# Changing a minibinder against a PAAR domain-containing protein

An aspartate stands out in this site, a negative charge on a loop beside strands bearing valine, alanine and leucine. The target is a PAAR domain-containing protein from an unclassified Massilia, and the binder is a 63-residue minibinder that meets it with three strands, a helix and loops. All structures and outcomes here are computed, so every gain or loss in binding is a prediction and none has been measured.

Target sequence: MPDRFYMTLGATTTAGGEVTSASSLTAIDGAAIALEGDTVSCPRCLSDGVIAPDGPRLDVAHEGRQYALDGDLCLCKCNPPPRLVAVQTRSGQRVEA

Starting binder: SNYVPMDKELLAKIRALGMVGTKWKDENGNDVILVYDKEKKEILTFSSEKEVQAYLDKLAASQ

Structure prediction before any mutation:
């Protein structure tokens, strides 16, 4: 079973934001999986942010960009940066210590 | 998206210091680099990887 789930287009953040771009070629239930550097809206600070990977993950990438996982950061003007929240629990990475 | 990969060695140094960083091009084609220091709770903005490296060197010298 996966320990961290893939983030997809339209999924939310802890600050009520949403993933607004998803640059991979893979979709889950019709929503593309987002990557490192994809964009996120943030209604709390009223700025857009970008996905910054944080925490353990498998060494897999799309064109050199890591896949976005739940718990990754939205680097916007909020401090602390919001964290991404997956909308699905079916697909992700098993990231054992 | 206008994502731009950072130098892998520089990114590894950032991560080893408990920080996260990302780089992209803005609408005018200028580099933008954000670095979040989780321990100090600081968000830093840089316009080049040389500025990032200088900042990391300054941190190392102050330890």
């Amino acid at each position: 079973m996966p320990d961290r789930f893939y983030m997809t287009l339209g999924a939310t953040t802890t600050a009520g934001g949403e993933v607004t771009s998803a640059s991979s070629l893979t979709a889950i239930d019709g929503a593309a999986i987002a990557l490192e550097g994809d964009t996120v809206s943030c209604p709390r600070c009223l700025s857009d942010g970008v996905i910054a990977p944080d925490g353990p993950r498998l060494d897999v990438a799309h064109e050199g960009r890591q896949y976005a996982l739940d718990g990754d950061l939205c680097l916007c003007k909020c401090n602390p940066p919001p964290r991404l929240v997956a909308v699905q629990t079916r697909s992700g990475q098993r990231v054992e210590a | 998206s206008n994502y731009v990969p950072m130098d892998k060695e520089l990114l590894a140094k950032i991560r080893a210091l408990g920080m996260v960083g990302t780089k992209w091009k803005d609408e005018n084609g200028n580099d933008v680099i954000l670095v979040y220091d989780k321990e100090k709770k600081e968000i830093l903005t840089f316009s080049s990887e040389k500025e990032v490296q200088a900042y990391l060197d300054k941190l190392a010298a102050s330890q």

Each round makes one or two changes to the parent sequence, the best design so far, and is judged against it.

## Round 1: K38Y

K38Y is far inferior by the score. In the parent sequence, K38 reaches from a binder loop to lie against target D54 and form a salt bridge with it. With tyrosine there, the binder cannot be placed reliably on the target. Tyrosine has no positive charge to offer the aspartate, so the lost pairing is the likely cause.

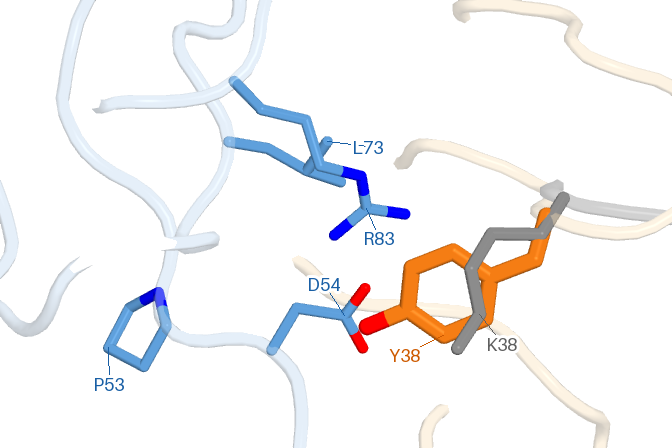
K38Y laid onto the earlier pose, with the old side chain gray, the new one orange, and target P53, D54, L73 and R83 blue. The close-ups each come from a single predicted structure, whose polar contacts are dashed; the discussion ignores those that don't recur across predictions.

## Round 2: Y36I/I43S

Y36I/I43S is also inferior by a wide margin. Binder Y36, on the second strand, rests against target L73 and P81, while I43, on the third, meets target N79. The variant has no dependable pose. Both replacements are smaller and serine is polar, so packing probably suffers, though their effects cannot be separated.

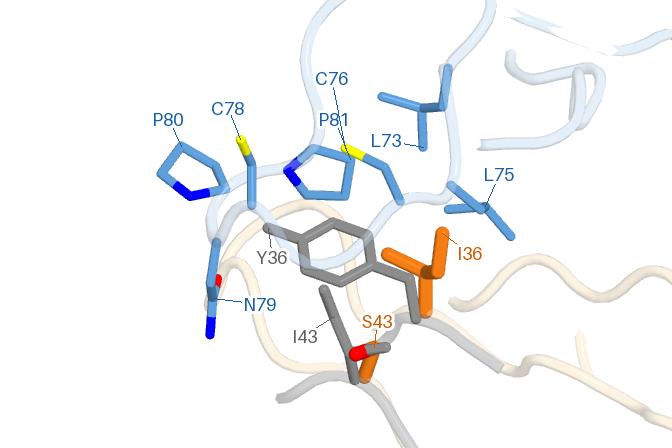
Y36I/I43S laid onto the earlier pose, near target L73, L75, N79, P80 and P81.

## Round 3: V20D/L34K

By the score, V20D/L34K is far inferior. Binder V20, on the first strand, sits against target A52, D54 and L73, and L34, on the second, covers target L75. No convincing complex is predicted for the variant. Two charges now face a mostly hydrophobic patch, where shedding water would be costly, and the new aspartate may also repel target D54.

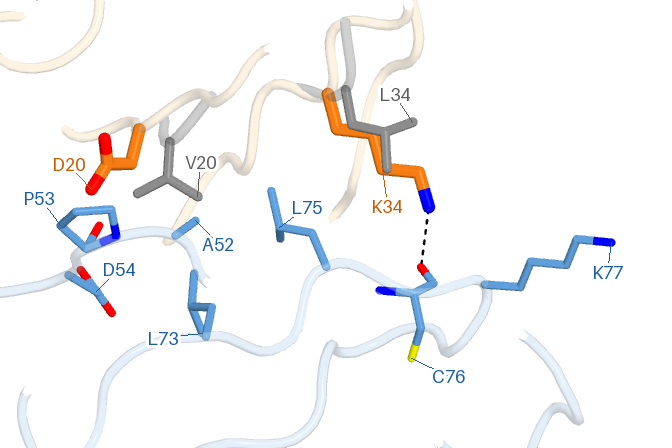
V20D/L34K with target residues including A52, D54, L73 and L75.

## Round 4: Y36L

Y36L alone is far inferior to the parent sequence. Tyrosine spans target L73 and P81, whereas leucine leaves the binder's placement uncertain. Hydrophobic character therefore seems insufficient here. Aromatic rings often stack well against proline, and leucine has neither the flat face nor the reach of tyrosine.

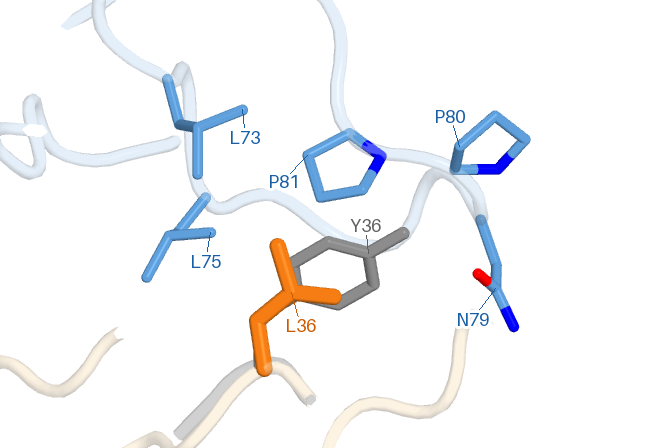
Y36L beside target L73, L75, N79, P80 and P81.

## Round 5: L11I

L11I is about level with the parent sequence by the score and is not kept. L11, in the binder's first helix, only grazes target E36, and isoleucine makes no lasting contact. Elsewhere, binder Y3 gains a hydrogen bond to target E36, while binder K38 loses its packing against target D54. These differences may offset each other.

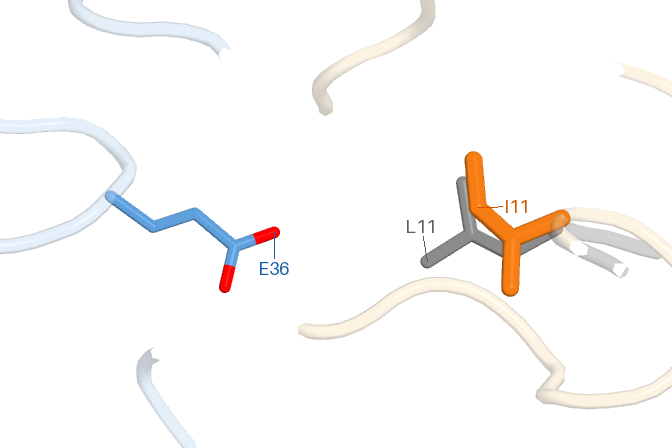
L11I with target E36.

## Round 6: W24L/K41E

W24L/K41E is superior by the score, and both changes enter the parent sequence. On the binder's first strand, leucine lies against target V50 as tryptophan did, suggesting that a large ring is unnecessary there. On the third strand, E41 retains the backbone hydrogen bond to target N79 despite the reversal of charge. Since the contacts persist, they do not explain the gain, and neither change can be credited alone.

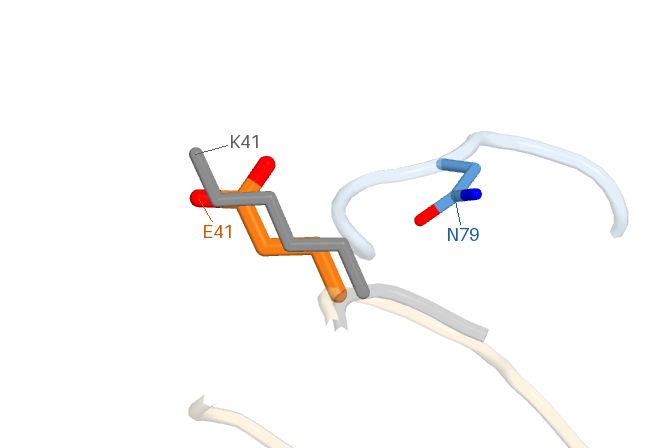
K41E with target N79.

## Round 7: V20A/L34F

The score puts V20A/L34F inferior to the new parent sequence. Where binder V20 fits against target A52, D54 and L73, alanine only brushes P53 and L73. Binder F34 trades leucine's close contact with target L75 for glancing ones with V50 and L75. Alanine may be too short and phenylalanine poorly shaped for this patch, although both are nonpolar.

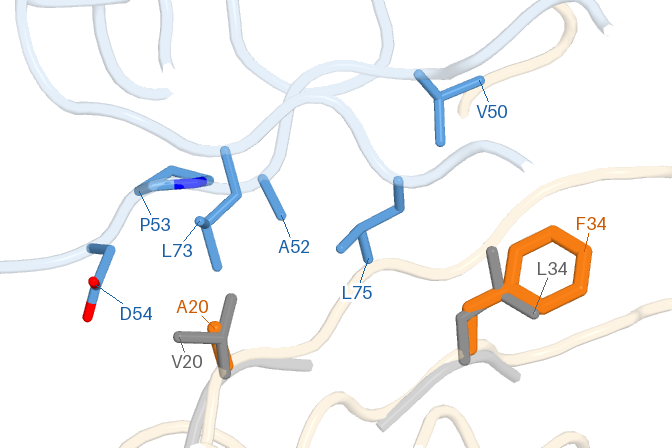
V20A/L34F with target V50, A52, P53, D54, L73 and L75.

## Round 8: G21A/E39K

G21A/E39K proves superior by the score and is carried forward. On the binder's first strand, alanine adds a light touch on target A52 that glycine lacked. Loop position 39 has no persistent target contact before or after, and binder I43 loses a contact with target P81.

The contacts thus explain little. Alanine might steady the strand by restricting its backbone, or lysine might improve the charge balance with the target, but these ideas are not tested separately.

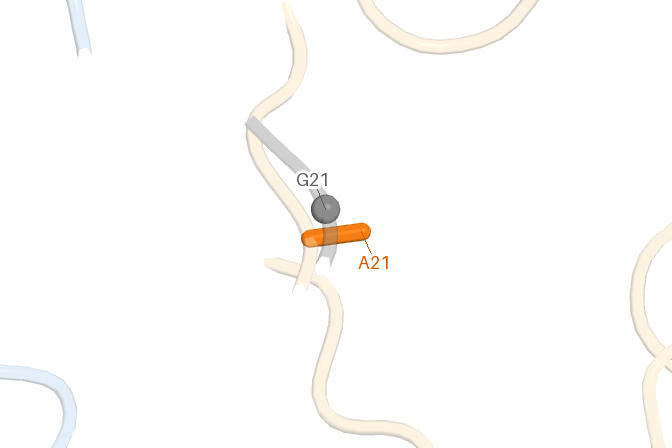
G21A, with no target residue near enough to be drawn.

## Round 9: Y36F/E42Q

Y36F/E42Q is inferior by the score. In this parent sequence, binder Y36 lies against target P80 and P81; phenylalanine instead meets L73 and P81, and binder I43 regains its contact with P81. Position 42, on the binder's third strand, skims target N79 either way. Because the ring still packs, the tyrosine hydroxyl may matter, though removing the charge at 42 could also be responsible.

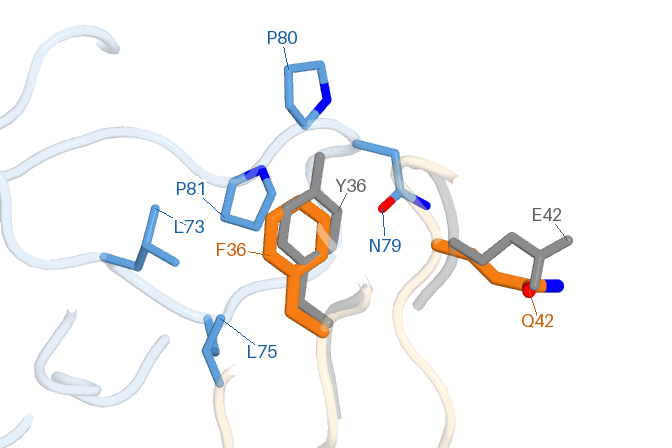
Y36F/E42Q near target L73, L75, N79, P80 and P81.

## Round 10: Y3N

With Y3N, the design is inferior by the score. Y3, in the loop near the binder's N terminus, spreads across target E36, G37 and R65, while asparagine keeps only R65. Elsewhere, binder K8 gains a salt bridge to target D59 and binder T22 a hydrogen bond to target E36, but binder R15 approaches the like charge of target R57. The reduced packing and possible repulsion appear to outweigh the new polar contacts.

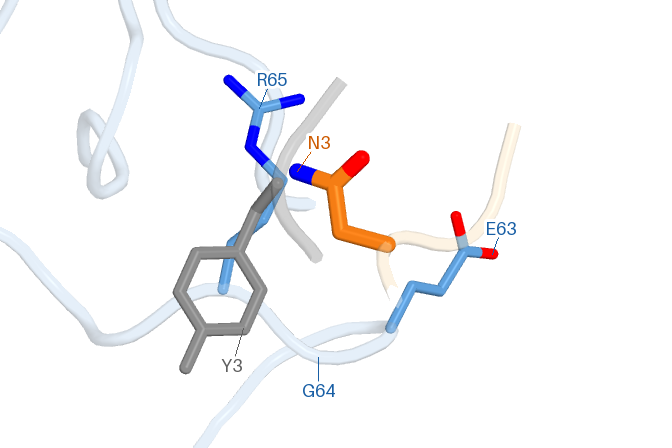
Y3N with target E63, G64 and R65, the old binder laid onto the new pose.

## Round 11: Y3I/A21L

Y3I/A21L comes out inferior to the parent sequence. Binder I3 keeps target R65 and forms a backbone-to-backbone hydrogen bond with target E63, but gives up E36 and G37. Binder L21 grazes target E36 and P53 in place of A52.

The whole pose shifts. Binder N2 now meets target E63, and binder T22 contacts target A52 and hydrogen bonds to the backbone of I51. In exchange, binder R15 loses its hydrogen bond to target Q66, and binder L24 leaves target V50. Either change could drive this apparently poor trade.

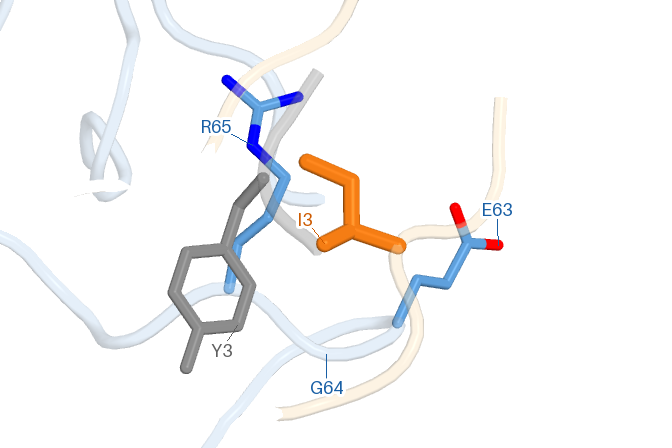
Y3I near target E63, G64 and R65, with the old binder superimposed on the new pose.

## Round 12: L34F/E41F

By the score, L34F/E41F is inferior. Binder F41 preserves the backbone hydrogen bond to target N79, while F34 again makes only slight contact with target L75. The same loosening in round 7 suggests that leucine fits better at 34, although phenylalanine comes with a second change both times.

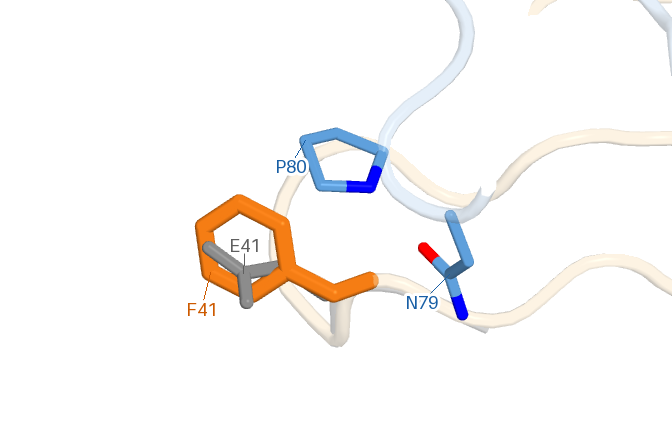
E41F beside target N79 and P80.

## Round 13: T22V

T22V is far superior by the score and joins the parent sequence. On the binder's first strand, threonine and valine both lightly touch target G37, V50, I51 and L75, so no new contact accounts for the gain. The two side chains have nearly the same shape, with a methyl group in valine replacing the hydroxyl. A plausible inference is that valine avoids the cost of holding a polar group in these nonpolar surroundings.

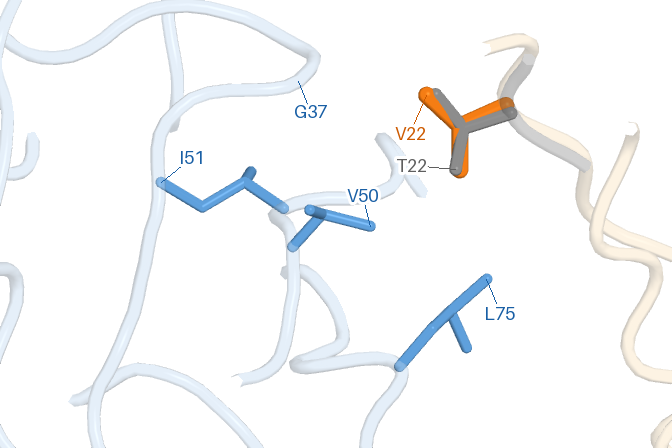
T22V with target G37, V50, I51 and L75.

## Round 14: Y3E/E41V

Y3E/E41V is inferior by a large margin. Binder E3 stays against target R65 and adds a salt bridge to it, but loses tyrosine's contact with target E36. Binder V41 packs against target N79 and P80 without the earlier backbone hydrogen bond.

Nearby, binder V22, L24 and Y36 gain contacts with target A52, G37 and L75 respectively, while binder V20 loses target A52 and binder I43 loses target N79. The new salt bridge evidently does not offset the costs, which may stem from either change.

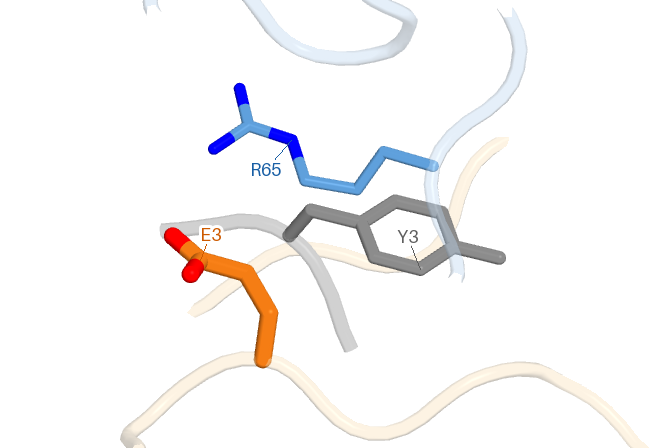
Y3E with target R65, the old binder laid onto the new pose.

## Round 15: M19L

M19L leaves the design inferior by the score. Neither side chain at this first-strand position holds a steady contact with the target. Binder V22 gains packing against target A52, and binder I43 loses it against target N79. The effect may be indirect, through the way the strand sits, but the contacts give no clear explanation.

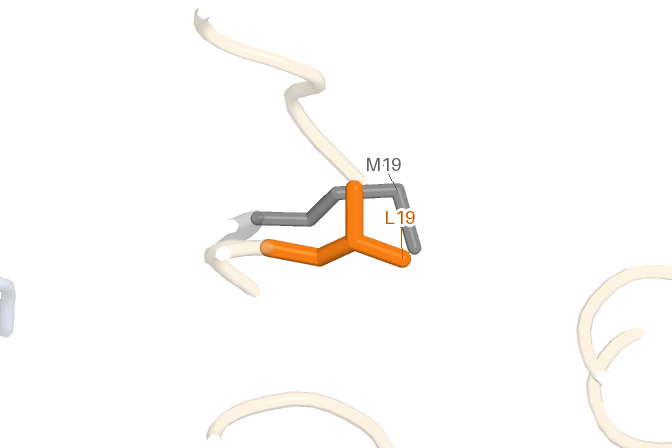
M19L, with no target residue close enough to appear.

## Round 16: V20D/K38Y

V20D/K38Y is far inferior to the parent sequence. Binder V20 now contacts target A52, D54, L73 and L75, and binder K38 still pairs with D54. Replacing both leaves no trustworthy pose, echoing rounds 1 and 3. The likely difficulty is that target D54 loses a positive partner and acquires a negative neighbor, while the hydrophobic patch loses its valine cover.

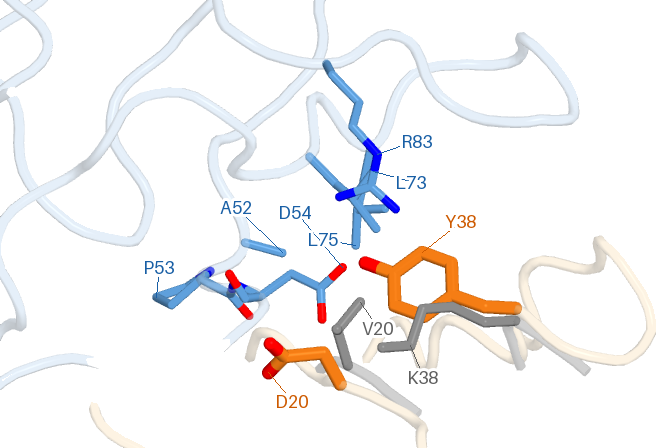
V20D/K38Y laid onto the earlier pose, near target A52, P53, D54, L73, L75 and R83.

## Round 17: V22I/Y36F

V22I/Y36F is inferior by the score. Binder I22 presses against target E36, whereas valine lightly touches G37, V50, I51 and L75. Binder F36 keeps target P81 and adds L73, and binder I43 switches from target N79 to P81. Extra bulk at 22 may be unhelpful, or the missing hydroxyl at 36 may be the cost, as suspected in round 9.

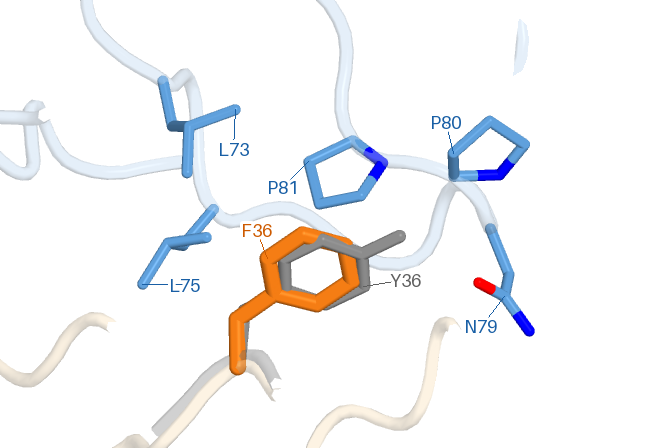
Y36F with target L73, L75, N79, P80 and P81.

## The design with G21A/T22V/W24L/E39K/K41E

The best design is the parent sequence established in round 13, which also carries the changes from rounds 6 and 8. It is far superior to the start by the score, and its interface is predicted with confidence.

Final binder: SNYVPMDKELLAKIRALGMVAVKLKDENGNDVILVYDKKKEEILTFSSEKEVQAYLDKLAASQ

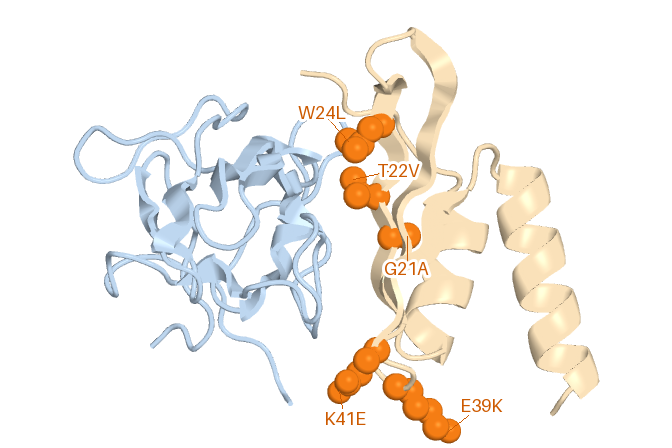
The whole final complex, with the target pale blue, the binder pale orange, and side chains that differ from the start as orange spheres.

The predictions favor moderately sized aliphatic side chains over target V50, A52, L73 and L75: valine at binder positions 20 and 22, and leucine at 24 and 34. Valine at 22 is the only gain traced to a single change. Around this patch, they favor binder Y36 against target P81, K38 paired with target D54, and Y3 across target E36 and R65. Binder R15 hydrogen bonds to target Q66, while the backbone hydrogen bond at binder position 41 and the side chain of I43 engage target N79.

The same predictions argue against trading the charge at binder position 38 for tyrosine, or replacing the rings at 3 and 36 with smaller side chains. On evidence from paired changes, they also disfavor charges at 20 and 34, alanine at 20, and phenylalanine at 34 or 36. The preferred binder offers a closely fitted nonpolar center, flanked by tyrosines and by a lysine for the target's aspartate.